The target is a DUF922 domain-containing protein from Panacibacter, and the binder is a 70-residue minibinder.
Target sequence: MKKAFIIISIIFSILPHKIFCQDTINWRPSYKLTWQDFRAKPDEASEFGALSDCSISYSFIYKDDSLSFKIASLFTRSKSWLKFRDDTILLKHEQGHFDINELFTRKLKKAFKAYSFNPVSVNKDLEAIFNKVWEEKKAFDARYDKETDHSINKAKQLEWSEMIATELNDLNEFK
Starting binder, the first current lead: MLLVFYRRSDTGDETYVIIEWEDDDDLRIIDFNGDNVTPTMSEDGSSLTVIVESEDGDSRIELTFILDED

Backbone model:
Amino acid sequence: MKKAFIIISIIFSILPHKIFCQDTINWRPSYKLTWQDFRAKPDEASEFGALSDCSISYSFIYKDDSLSFKIASLFTRSKSWLKFRDDTILLKHEQGHFDINELFTRKLKKAFKAYSFNPVSVNKDLEAIFNKVWEEKKAFDARYDKETDHSINKAKQLEWSEMIATELNDLNEFK
Amino acid sequence: MLLVFYRRSDTGDETYVIIEWEDDDDLRIIDFNGDNVTPTMSEDGSSLTVIVESEDGDSRIELTFILDED
């Protein structure tokens, strides 16, 4: 019997388009975002100094009454921008968004591992789990931005950075 | 056998692929963002590749599954 391994290569190709592939990177503990990771043209009409386009992906294969899955925290360079490329506090704030995305990726992995497998409803069940975790992430992101005043409140920014690092470490087994 | 891929972004982009097959010789595609897809088995049967393109050709997703014998 063959084992199936999931290798996911996401290629967005716009044809016949003037440009370009989306540059997507995985979250890694050894890598911090740099100015070069923000490649979209800033939205000058936006009231905000930055946009980080984070996403969560999952895939699963159901075979022989068993479920295997992969979950990834992703950052899309071609959709992310900064207005101020000399503001290191803003860059750290945007790293916070990507770290929050990883935190909720780990929460999703924990929830998927705890899922009582049901072959009839597995797709709908995992989708429901994803939607719940995603709504929690949205609320957490909104709180982060509100309390830090989008990087302006430096004391709150430091508090949040430490809290996020602690929560990531608490979920280290789900990396 | 069922394969699902899903991604959601903070800007509202979504990507999903749903593929079903019942044995090694029969592949049936259920859904991809409302588009149809055709999987391709390698000549030696060692991998399955799924290429999914939007109707406009504006996006393309490639999924490769490595089949390993036990």
The structures and the changes in binding described here are all outputs of a computational model; none has been observed in an experiment.

The first mutant carries V4A/R60E/D70N and is expected to be a far weaker binder than the starting design, which stays the current lead. In the lead, binder V4, on the first strand, pairs through its backbone with target F60 and touches that ring; R60, on the last strand, only grazes target I11; D70, in the end loop, pairs with target M1. The model cannot place the mutant reliably, so there are no new contacts to explain the loss, and no single mutation can be blamed.

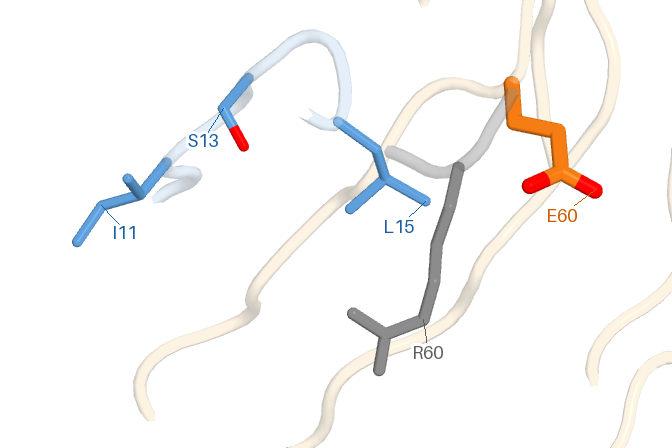
Binder mutation R60E, old side chain in gray and new one in orange, near target residues I11, S13 and L15 in blue. The close-ups each come from a single predicted structure, whose polar contacts are dashed; a bond that most other predictions lack is treated as absent in the text.

The next mutant, V4G/S9D/T64V, comes out behind in the prediction, and the current lead stands. G4 keeps the backbone pairing with target F60 but gives up the side-chain contact. On the same strand, D9 gains a salt bridge with target K79, though it also sits near target D53, another acid. V64, on the last strand, loses the backbone bond to target I7, and binder T11 loses its hydrogen bonds to D53. These losses may outweigh the new salt bridge.

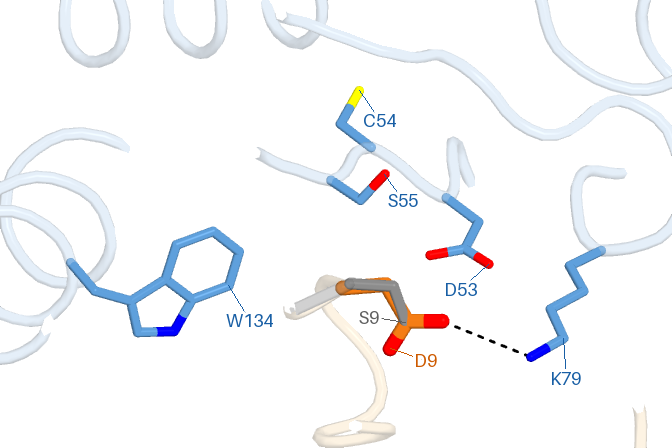
Binder mutation S9D near target residues D53, C54, S55, K79 and W134.

Y6T/R7Q/R8T, three neighbors on the first strand, make a poorer predicted binder, so the lead is unchanged. T6 still pairs with target Y58 but no longer reaches F130 on the target's helix. Q7 gains a hydrogen bond to target S55. T8 keeps its contacts with target F130 and W134 but loses the hydrogen bond to N131. The likely reason is size: threonine is too short to replace tyrosine or arginine here.

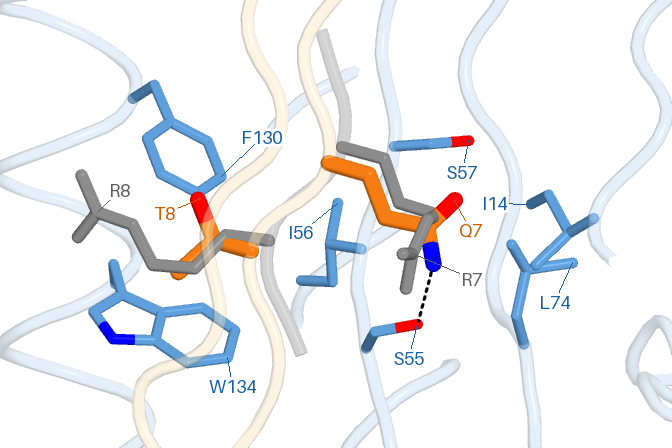
Binder mutations R7Q and R8T near target residues I14, S55, I56, S57, L74, F130 and W134.

S9V/R60M/D70W is predicted to bind far more weakly than the current lead, which is kept. Before the change, binder S9 rests on target S55, R60 grazes I11 and D70 pairs with M1. Again the model finds no dependable placement, so the contacts cannot say which mutation does the damage.

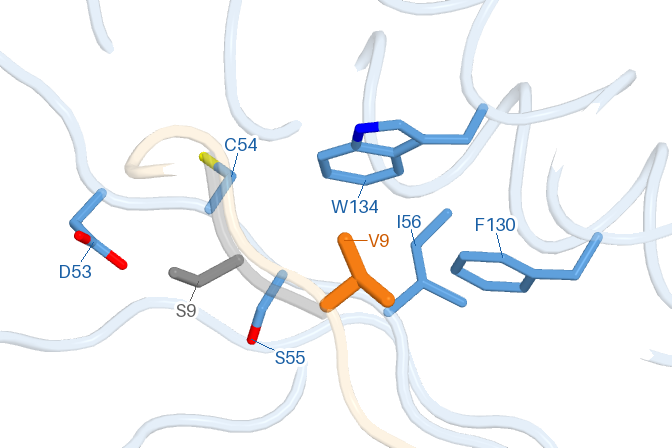
Binder mutation S9V near target residues D53, C54, S55, I56, F130 and W134.

The mutant Y6R/R8K/T11S comes out ahead in the prediction and becomes the current lead. R6 keeps the backbone pairing with target Y58 and the contact with F130, and adds a salt bridge with E127 plus hydrogen bonds to Y58 and N123. K8 holds on to target F130, W134 and N131, much as arginine did. S11, in the loop after the strand, keeps its hydrogen bonds to target D53. The new pairing of opposite charges at R6 is a plausible source of the gain, though the three mutations are not separated.

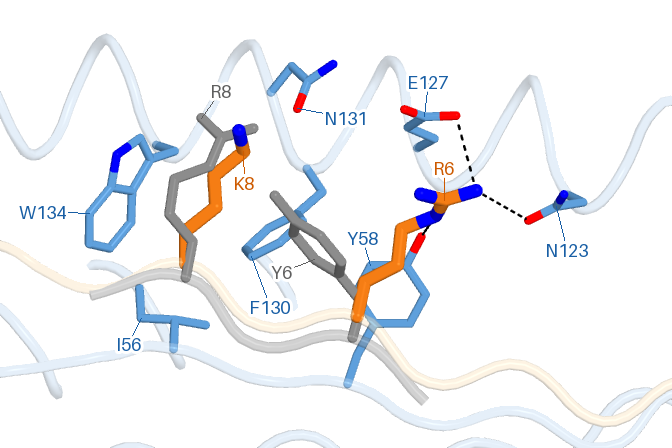
Binder mutations Y6R and R8K near target residues I56, Y58, N123, E127, F130, N131 and W134.

V4G/S9D/V52I, built on that lead, is expected to be a stronger binder and is carried forward. G4 loses its side-chain contacts with target F60 and N123 but keeps the backbone pairing. D9 still touches target S55 and gains the salt bridge with K79, again close to D53. Residue 52 has no lasting contact with the target before or after. The opposite charges of D9 and K79 may help. V4G and S9D also appeared in an earlier, weaker mutant, so their value seems to depend on what surrounds them; T64V is absent here, but so is the old background.

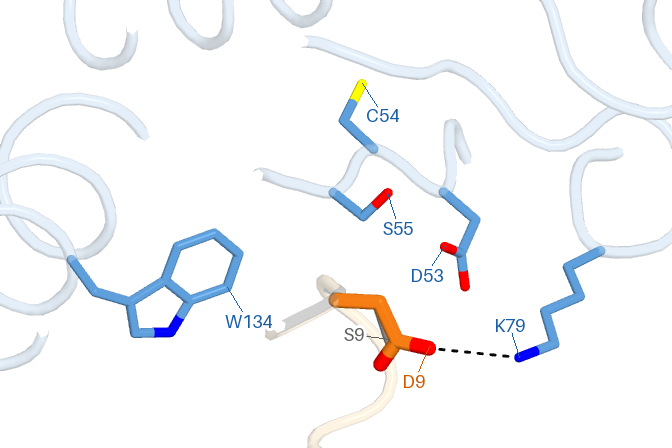
Binder mutation S9D near target residues D53, C54, S55, K79 and W134.

F5Y/K8R/G34P is a poorer predicted binder, and the lead remains. Y5 still touches target S57, and R8 repeats every contact K8 made. G34 lies in a loop away from the target. The losses appear elsewhere: D9 leaves target S55, S11 its hydrogen bond to D53, and D13 its salt bridge with K79. Proline is much stiffer than glycine, so G34P may disturb the binder's own fold, but the contacts do not prove it.

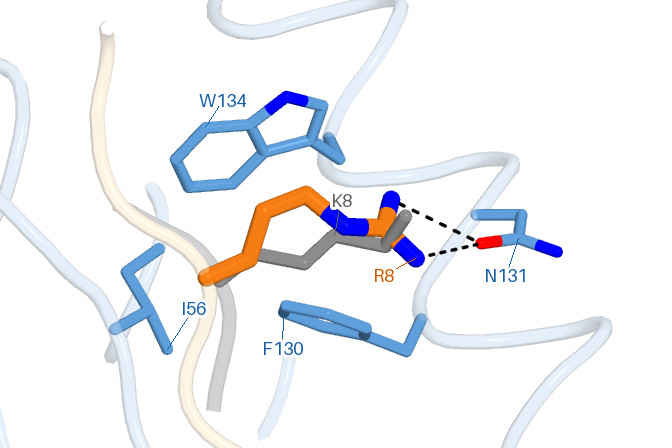
Binder mutation K8R near target residues I56, F130, N131 and W134.

M1I/L2K/E62A is predicted to bind about as well as the current lead, which is retained. I1 gives up target I61 but keeps K63. K2 still lies against target F60 and pairs with Y62, perhaps because lysine's long carbon chain can cover a ring as leucine does. A62, on the last strand, keeps its backbone bond to target S9, which does not need the glutamate side chain.

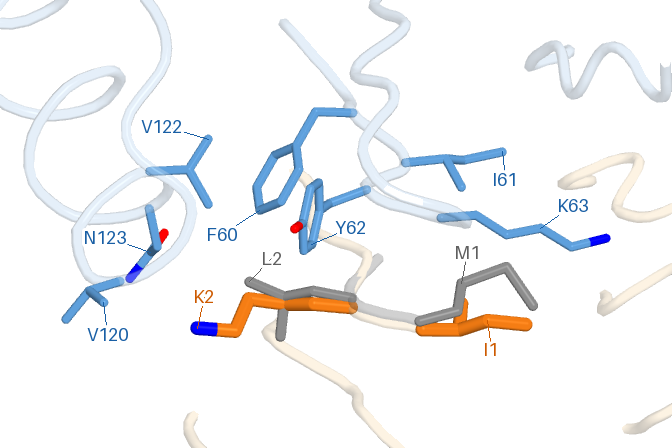
Binder mutations M1I and L2K near target residues F60, I61, Y62, K63, V120, V122 and N123.

R6L/D10A/F65V comes out behind in the prediction, so nothing is carried forward. L6 still touches target Y58, E127 and F130 but loses the salt bridge with E127 and the hydrogen bond to Y58. A10 loses its salt bridge with target K137 and its side chain's hydrogen bond to the C54 backbone. V65, on the last strand, no longer reaches target I6. Removing two charged partners at once probably hurts, though their shares are unknown.

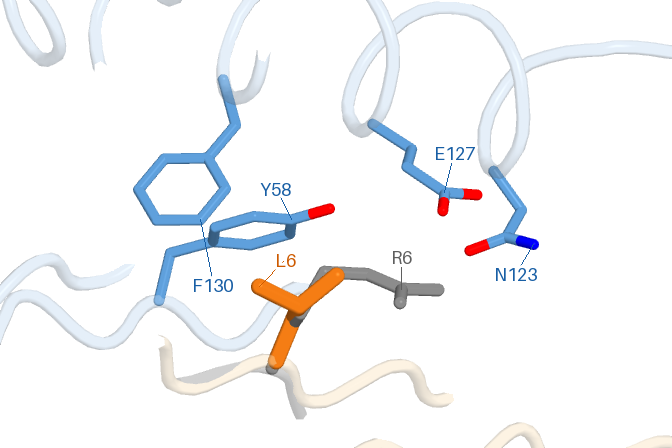
Binder mutation R6L near target residues Y58, N123, E127 and F130.

L3V/F5M/S11K shows no real change in predicted binding, and the lead holds. V3 keeps its contact with target I61, and M5 moves from S57 to S59. K11 loses the hydrogen bond to target D53 and merely brushes it. The salt bridges from D9 and D13 to target K79 also vanish, so the contacts alone would suggest a loss that the prediction does not show.

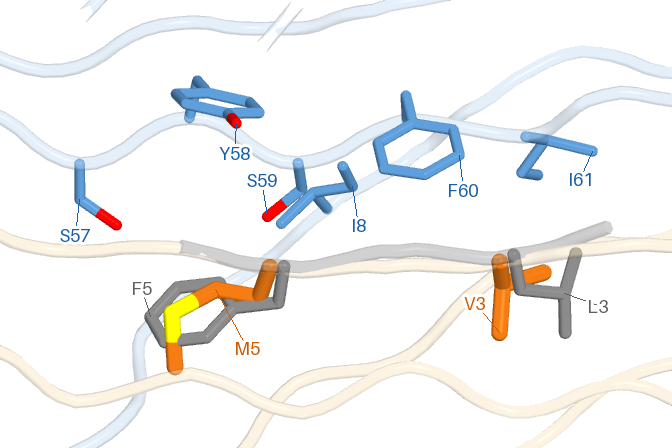
Binder mutations L3V and F5M near target residues I8, S57, Y58, S59, F60 and I61.

F5K/R7M/D58N is expected to be a far weaker binder than the current lead, which stays. K5 gains contacts with target F12 and S59 and a hydrogen bond to S57; M7 still covers S55 and S57; N58, on the last strand, exchanges slight contacts with S13 and I14 for one with L15. None of this explains so large a drop. Replacing phenylalanine with a charged side chain may carry a cost the contacts do not show.

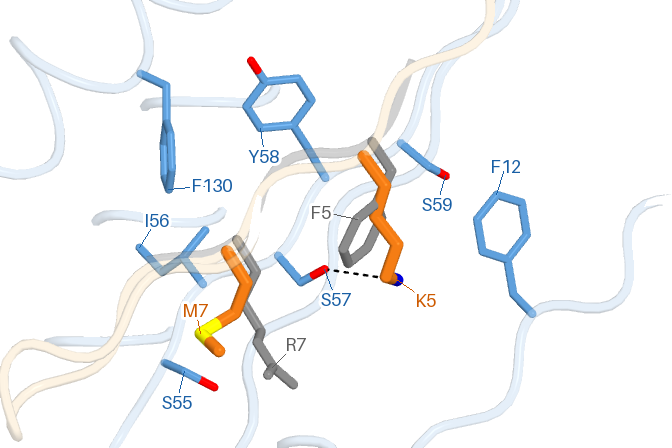
Binder mutations F5K and R7M near target residues F12, S55, I56, S57, Y58, S59 and F130.

R7H/K8I/G57D is predicted to be level with the current lead and is not adopted. H7 trades target S55 for F12. I8 loses the hydrogen bond to N131 but still covers F130 and W134, where a greasy side chain is a reasonable fit. D57, in the loop before the last strand, lightly meets target I14 and K79, while D13 loses its salt bridge with K79.

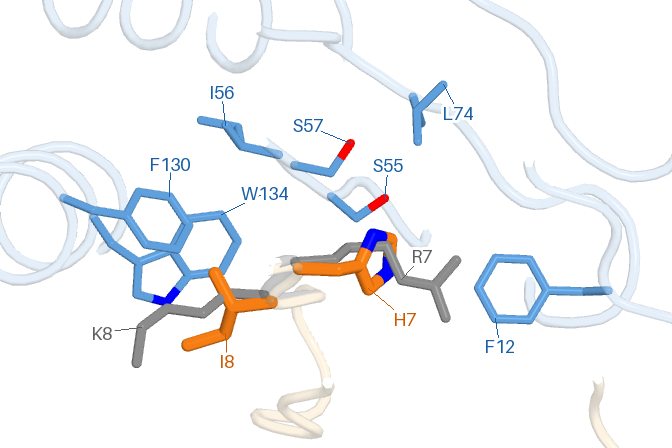
Binder mutations R7H and K8I near target residues F12, S55, I56, S57, L74, F130 and W134.

L3F/D58E/I66N also leaves predicted binding about where it was, and the lead is kept. F3 swaps target I61 for S59, E58 loses its slight contacts, and N66 loses both its backbone bond to target F5 and its hold on I7. The whole binder settles differently on the target, so these local losses are hard to weigh, and the contacts do not explain the tie.

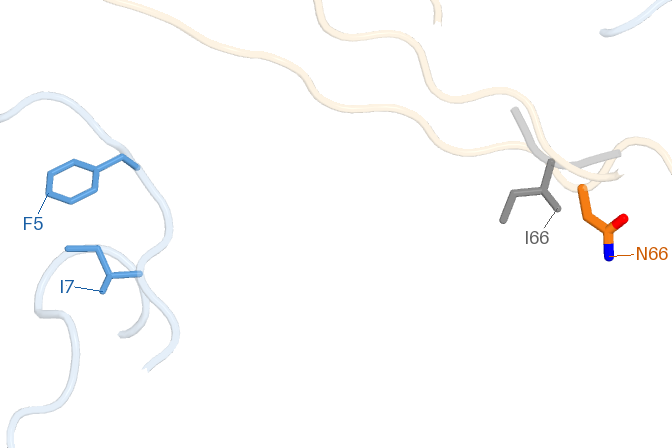
Binder mutation I66N near target residues F5 and I7.

D9Q/I18F/E69N is a far poorer predicted binder, and the current lead survives. Q9 gains a hydrogen bond to target D53 but, being neutral, cannot keep the salt bridge with K79. F18, on the second strand, touches target F60 and N123 just as isoleucine did. N69 loses most of its contact with target K2. The missing salt bridge may contribute, but it also vanished in the L3V/F5M/S11K mutant without a predicted cost, so it is not a full explanation.

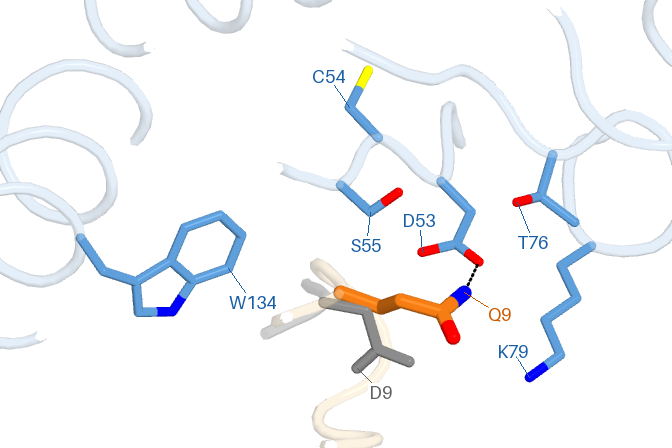
Binder mutation D9Q near target residues D53, C54, S55, T76, K79 and W134.

M1G/G57D/D70Q is a better predicted binder and becomes the current lead. G1 drops its contacts with target I61 and K63, leaving a faint one with Y62. D57 now forms a salt bridge with target K79, which it only grazed in the earlier mutant. Q70 touches K2 lightly instead of M1 and K3. Binder W21 gains K63, and F65 gains S59. The opposite charges of D57 and K79 offer a likely reason, but the mutations are not isolated.

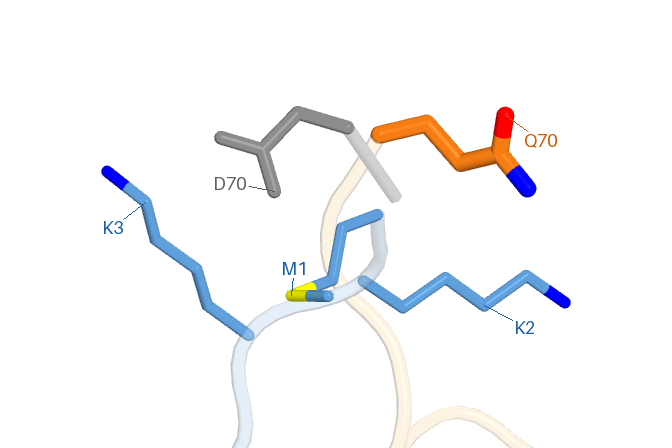
Binder mutation D70Q near target residues M1, K2 and K3.

This last lead is the best design overall, and it is predicted to bind far more strongly than the starting one.
Final binder: GLLGFRRKDDSGDETYVIIEWEDDDDLRIIDFNGDNVTPTMSEDGSSLTVIIESEDDDSRIELTFILDEQ

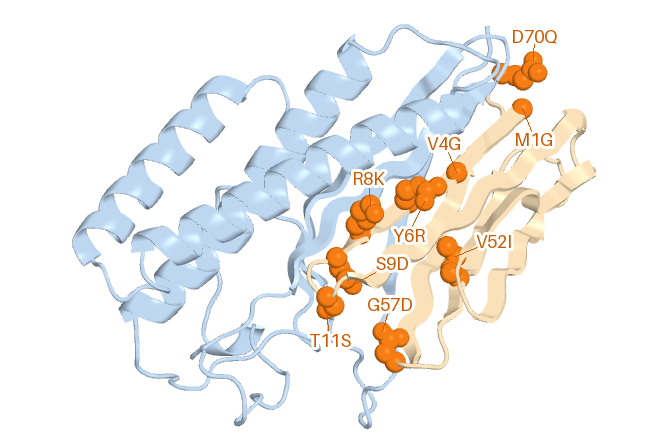
The whole final complex, with the target in pale blue, the binder in pale orange, and the side chains that differ from the start as orange spheres.

What the predictions favor is a binder whose two edge strands pair with the target's backbone while a few side chains reach out from them. On the first strand, position 6 suits a long, positive side chain that can meet target E127; threonine and leucine both appear in weaker mutants. Position 8 wants length or grease against F130 and W134: lysine serves, isoleucine ties, threonine sits in a loser. Position 9 favors aspartate facing K79, although it also lost once in another setting, and valine and glutamine both accompany large drops. Acids at 10 and 57 can meet K137 and K79. Position 5 is best left uncharged, position 4 tolerates glycine because the backbone does the pairing, and positions 2 and 3 accept several side chains. On the last strand, R60 is safer kept, and so are T64 and F65, since every mutant that changes them is weaker. Most of these mutations were made in groups, so each lesson is a lean, not a rule.